Q: The target is a phage tail assembly chaperone-like domain-containing protein from unclassified Flavobacteriales.

Target sequence: MARHHMTTEGPVAFTAEEEKARDAEEKEWEDKAAERAWKALRQKRDLKLADTDWRASSDVTLSDEWKKYRKDLRDFPATLDDAKVIQEYTWPAEPS

Starting minibinder: QEFLEIIKENYLYGAEYYIELRKDDDGEIEVVFLYYDKNNKFESLYIKGKTEEEVLEIFKKVISQ

A model of the two together, with the target as the first chain:
């Protein structure tokens, strides 16, 4: 724990009590942003899967490339963590 | 209000930030600024001073680098 307040006289280290309080606040703030970002990620993933559902119907043969793409979409959330999900990330690429 | 102007003029790195000014029982002012830098890395800035003007000057220096 090496956080400090900046003051006119330079950095002043946090007390143990301050470190605990700020840990909780930073975690809560970051978790709330992550919560919204995870929801948005899953919604967009589901939309991307839905766009390909006709390719998986019994009347259409699903290619190995499209099978992989759909699997990559389903697995995509597991490749991220809270920090990455609120930043920019690259979706799996559609087959050409 | 002046903090918001400084943020708008200097901080263009991320979409979200949190800033709060708190006053303790002794009347000292604490600034808590949580943001994401140019690389989208979470950063925090904590300032303490006796007046709002004092903390604003420190904030200006750090943010305006």
């Amino acid at each position: 724990m090496a956080r400090h307040h900046m003051t006119t006289e330079g950095p002043v280290a946090f007390t143990a009590e301050e470190e605990k309080a700020r840990d909780a606040e930073e975690k809560e703030w970051e978790d709330k942003a992550a919560e919204r970002a995870w929801k948005a990620l899953r919604q967009k993933r589901d939309l991307k899967l839905a766009d390909t559902d006709w390719r998986a119907s019994s009347d259409v043969t699903l290619s190995d490339e499209w099978k992989k793409y759909r699997k990559d979409l389903r697995d995509f959330p597991a490749t991220l963590d809270d920090a990455k999900v609120i930043q920019e990330y690259t979706w799996p690429a559609e087959p050409s | 209000q002046e903090f918001l102007e400084i943020i708008k003029e200097n901080y263009l790195y991320g979409a979200e930030y949190y800033i709060e000014l708190r006053k303790d029982d002794d009347g000292e002012i604490e600034v808590v600024f949580l943001y994401y830098d140019k690389n989208n890395k979470f950063e925090s800035l904590y300032i303490k001073g006796k007046t709002e003007e004092e903390v604003l000057e420190i904030f200006k220096k750090v943010i305006s680098q």

A: Every structure and effect on binding described here is computed rather than measured.

Q: What happens when the binder changes tyrosine 18 to lysine, tyrosine 36 to leucine, glutamate 43 to arginine and isoleucine 58 to leucine?

A: Predicted affinity rises, making this the best design so far. Lys18, on the first strand, keeps the tyrosine's contact with target Trp29 and adds a salt bridge to target Glu25. That may outweigh lost packing, as Leu36 only grazes Trp29 and Leu58 gives up target Met6. Position 43 stays out of contact.

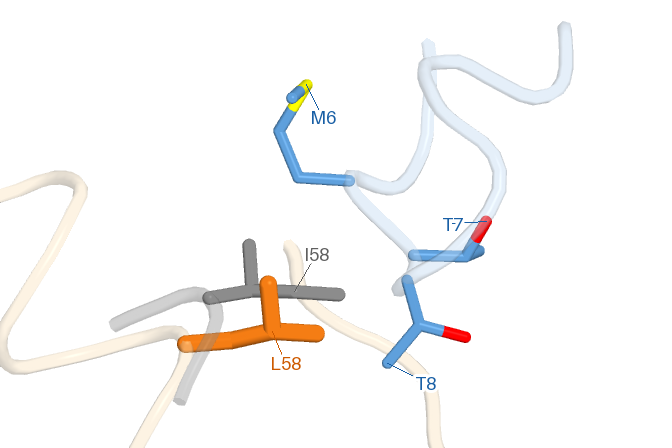
Isoleucine 58 to leucine beside target Met6, Thr7 and Thr8, with the old side chain gray, the new orange and the target blue. Each close-up shows one of several predicted models, with close polar atoms joined by dashes; the discussion ignores those that don't recur across predictions.

Q: Building on that, what about glutamate 16 to aspartate, glutamate 30 to arginine and lysine 48 to isoleucine?

A: Predicted affinity holds about level, so the mutant is set aside. Asp16 adds packing against target Trp29 and Arg36. Arg30 gives up target His5 and Arg22 to pair with target Glu18, which loses its bridge to binder position 48. Gains and losses may cancel.

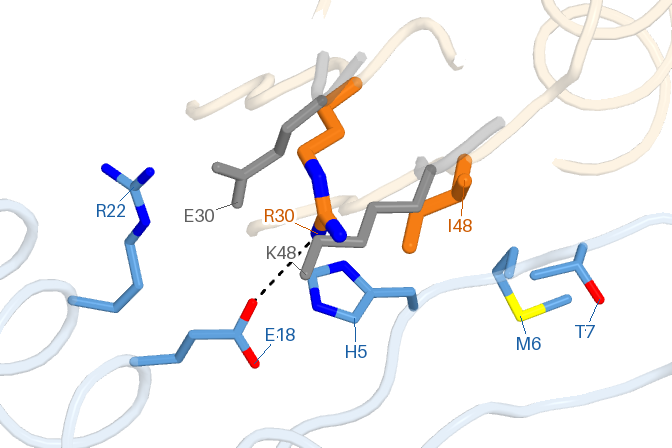
Lysine 48 to isoleucine and glutamate 30 to arginine, near target His5, Glu18 and Arg22.

Q: And glutamate 16 to leucine with phenylalanine 42 to aspartate?

A: This mutant is less likely to bind, by the model, and is dropped. It has no reliable placement, so the reasons are inferred. Leucine cannot keep the salt bridge to target Arg36, and aspartate puts a negative charge where a ring lay against target Trp29, Glu30 and Ala33.

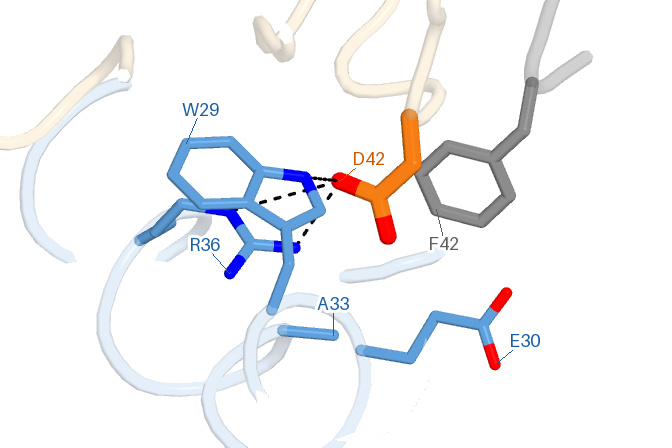
Phenylalanine 42 to aspartate, near target Trp29, Glu30 and Ala33.

Q: What does glutamate 16 to aspartate do alone?

A: Predicted affinity rises, and the change is kept. The shorter loop residue retains the bridge to target Arg36 while settling against both that arginine and target Trp29. Binder Phe42 also gains target Glu26. This suggests that the earlier changes at 30 and 48 together masked a benefit.

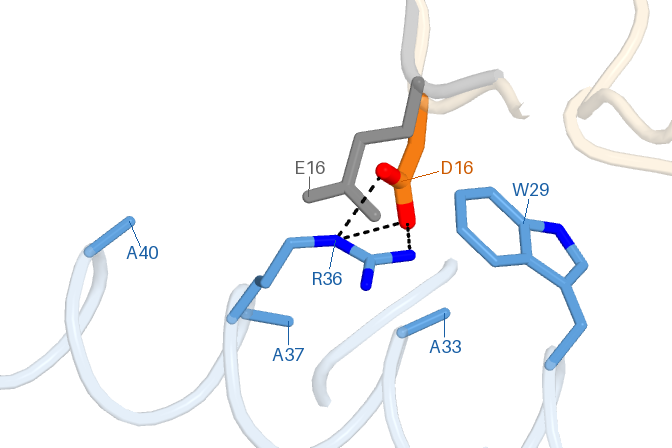
Glutamate 16 to aspartate, near target Trp29 and Arg36.

Q: How about glutamate 30 to glutamine, leucine 34 to phenylalanine, lysine 48 to histidine and leucine 58 to phenylalanine?

A: Predicted affinity falls, so none is retained. Both phenylalanines touch more of the target, but Gln30 loses the salt bridge to target Arg22, and His48 the one to target Glu18. The extra bulk apparently fails to compensate.

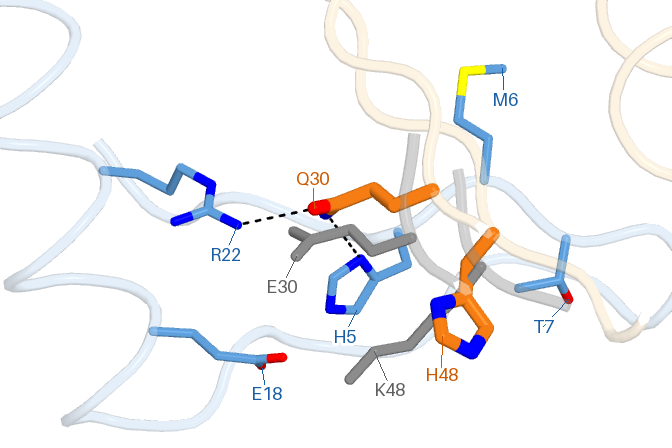
Lysine 48 to histidine and glutamate 30 to glutamine, near target His5, Glu18 and Arg22.

Q: What comes of tyrosine 17 to aspartate, glutamate 30 to leucine, lysine 48 to asparagine and leucine 58 to lysine?

A: By the model, this mutant is far less likely to bind, and it is discarded. Its position on the target is uncertain. The same salt bridges become impossible, and a charge replaces the helix leucine resting on target Thr7 and Thr8. Aspartate, a poor strand former, may also unsettle the first strand.

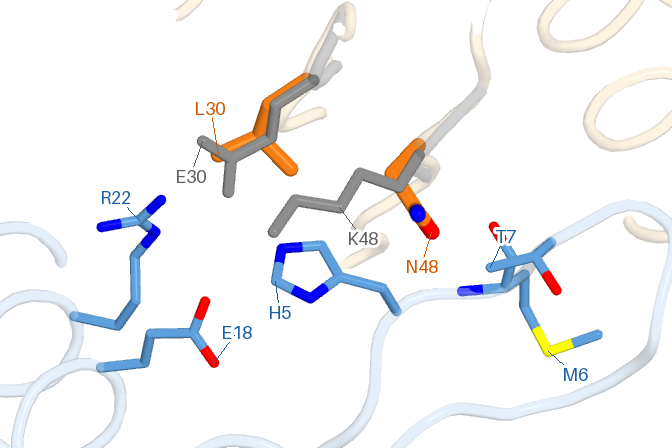
Lysine 48 to asparagine and glutamate 30 to leucine, laid onto the earlier design's pose near target His5, Glu18 and Arg22.

Q: And leucine 45 to isoleucine with lysine 61 to isoleucine?

A: The mutant is more likely to bind, by the model, and both changes carry forward. Neither position, on the third strand and second helix respectively, touches the target steadily before or after, and binder Ser44 loses a hydrogen bond to target Glu26. The contacts do not explain the gain.

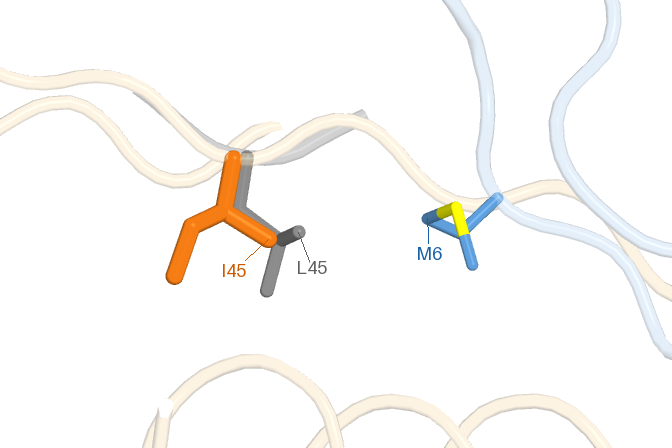
Leucine 45 to isoleucine, near target Met6.

Q: What follows from lysine 23 to isoleucine, asparagine 40 to glycine and glycine 49 to alanine?

A: Predicted affinity rises again, giving a new best design so far. Gly40 only brushes target Ile86 and Gln87, and the other two make no lasting contact, so the effect may be indirect. Target Arg22 gains a salt bridge with binder Glu20 and packing with binder Val32. The binder's own Arg22 no longer sits near that like charge, though it loses its bridge to target Glu25.

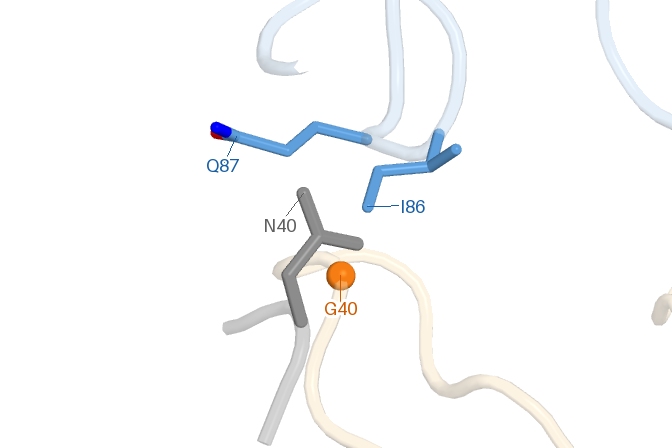
Asparagine 40 to glycine, near target Ile86 and Gln87.

Q: What about aspartate 16 to histidine and leucine 34 to valine?

A: Predicted affinity falls sharply, and neither is kept. No dependable bound arrangement emerges. Histidine removes the acid facing target Arg36, while valine, on the second strand, may be too short to reach target Glu26 and Trp29 as leucine does.

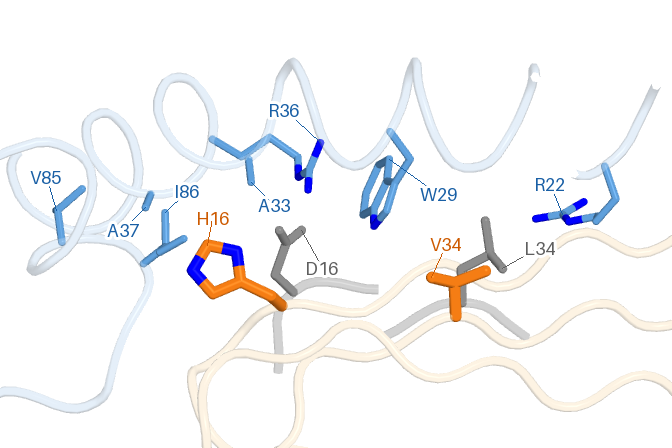
Aspartate 16 to histidine and leucine 34 to valine, near target Trp29 and Arg36.

Q: And aspartate 16 to glutamate, leucine 34 to arginine and alanine 49 to glycine?

A: Binding becomes less likely, by the model, so the best design so far stands. Arg34 forms salt bridges with target Glu25 and Glu26, and Glu16 still pairs with target Arg36. However, target Arg22 loses binder Glu20 and again lies near binder Arg22. New salt bridges need not improve the whole charge network.

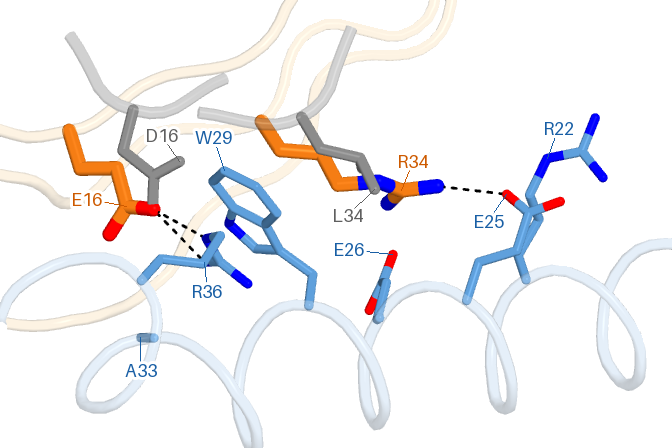
Leucine 34 to arginine and aspartate 16 to glutamate, near target Glu25, Glu26 and Arg36.

Q: What do glutamine 1 to histidine and glutamate 52 to aspartate do?

A: Predicted affinity is essentially unchanged, and they are left out. Old or new, these residues at the chain's start and in the second helix make no stable target contact.

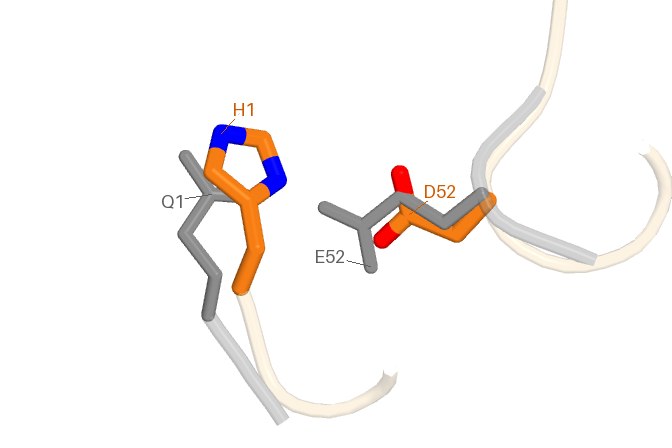
Glutamine 1 to histidine and glutamate 52 to aspartate, with no target residue close enough to draw.

Q: And aspartate 25 to lysine?

A: The mutant is about as likely to bind, by the model, and is not adopted. This binder loop position lies off the interface, probably why reversing its charge matters little.

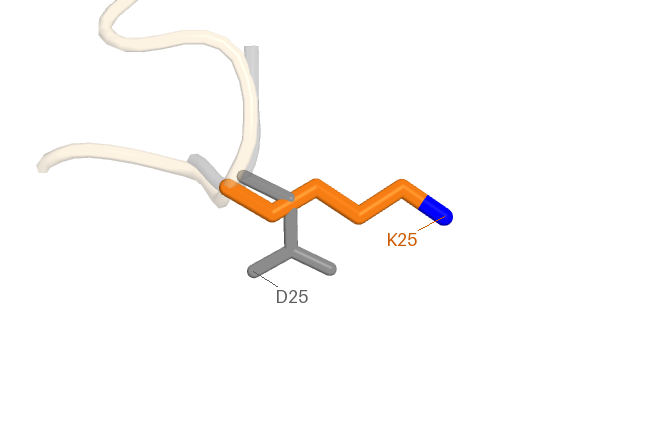
Aspartate 25 to lysine, with no target residue nearby.

Q: How about glutamate 20 to valine, asparagine 39 to aspartate, tyrosine 46 to tryptophan and isoleucine 47 to threonine?

A: Predicted affinity falls steeply, and the mutant is dropped. Trp46, on the third strand, keeps the backbone hydrogen bond to target Met6 but loses tyrosine's hydrogen bonds to target Arg3 and Glu26. Val20 forfeits the bridge to target Arg22. Either loss could matter, while positions 39 and 47 remain marginal contacts.

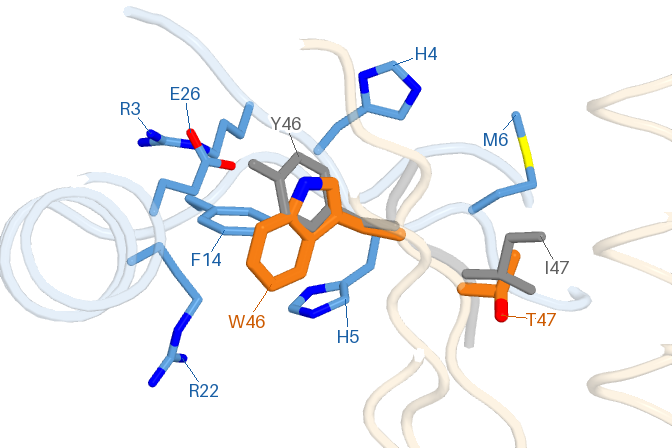
Tyrosine 46 to tryptophan and isoleucine 47 to threonine, near target Arg3, Met6, Phe14 and Glu26.

Q: What happens with aspartate 16 to glutamate and lysine 18 to tyrosine?

A: Restoring these starting residues makes binding much less likely, by the model, so Asp16 and Lys18 stay. Tyr18 hydrogen-bonds to target Glu25, but Glu16 loses the bridge to target Arg36, and binder Lys38 loses its backbone bond to target Glu88. Together the changes may shift how the binder sits.

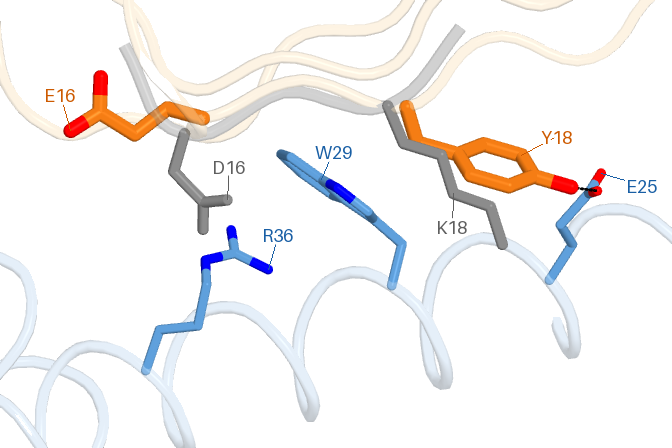
Aspartate 16 to glutamate and lysine 18 to tyrosine, near target Glu25, Trp29 and Arg36.

Q: And leucine 34 to tryptophan, leucine 36 to tyrosine and valine 62 to alanine?

A: There is a large fall in predicted affinity, and none is kept. Trp34 adds contact with target Glu25, but Tyr36 leaves target Ile86 and merely skims the target helix. Ala62 still meets target Met6. Binder Val32 loses target Arg22 and binder Lys38 its backbone bond to target Glu88, suggesting that the larger rings disturb the fit.

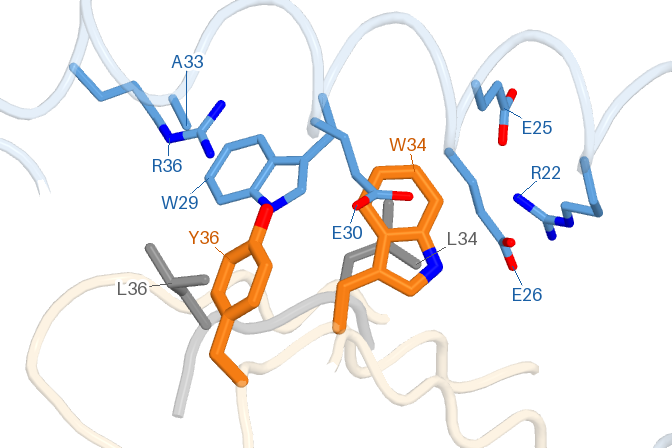
Leucine 34 to tryptophan and leucine 36 to tyrosine, near target Glu25, Trp29 and Ala33.

Q: What about alanine 15 to leucine, lysine 41 to arginine, phenylalanine 42 to methionine and lysine 48 to isoleucine?

A: Predicted affinity rises, and all four are kept. Met42 holds target Trp29 and Glu30 while trading Ala33 for Glu26, and its flexibility may help binder Asp16 and Leu36 close in on Trp29. Ile48, well suited to a strand, preserves the contacts with target His5 and Met6. Positions 15 and 41 make no steady contact. No single change can take the credit.

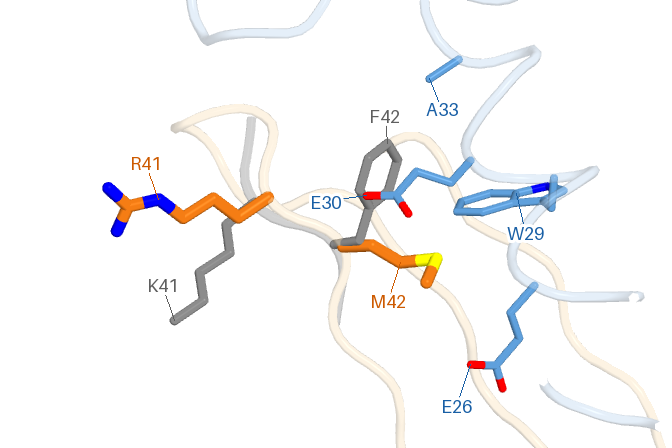
Phenylalanine 42 to methionine and lysine 41 to arginine, near target Glu26, Trp29 and Glu30.

Q: Which design is best overall?

A: That last mutant, with predicted affinity far above the start: QEFLEIIKENYLYGLDYKIELRIDDDGEIEVVFLYLDKNGRMRSIYIIAKTEEEVLELFKIVISQ

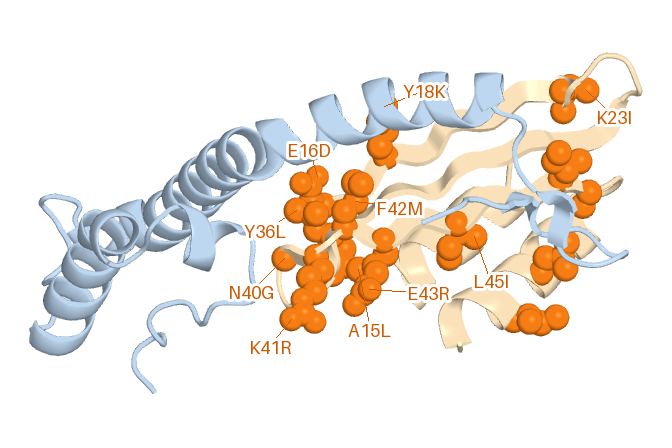
The whole final complex, with the target pale blue, the binder pale orange and side chains that differ from the start as orange spheres.

Q: What does this target want from a binder?

A: The predictions favor a strand whose backbone pairs with target Met6 through binder positions 46 and 48, with tyrosine at 46 supplying both a ring and hydrogen bonds. Nonpolar Leu58 and Val62 cover the same methionine. Around target Trp29, they favor the aliphatic chains of binder Lys18, Leu34, Leu36 and Met42. Among charges, they favor a short acid at 16 for target Arg36, an acid at 20 for target Arg22 and lysine at 38 for target Glu88.

They disfavor mutants that remove the acid at 16, put aspartate at 42 or tryptophan at 46, or replace Leu34. Only the benefit of Asp16 is isolated, so the other preferences are inferred from grouped changes and modelled contacts.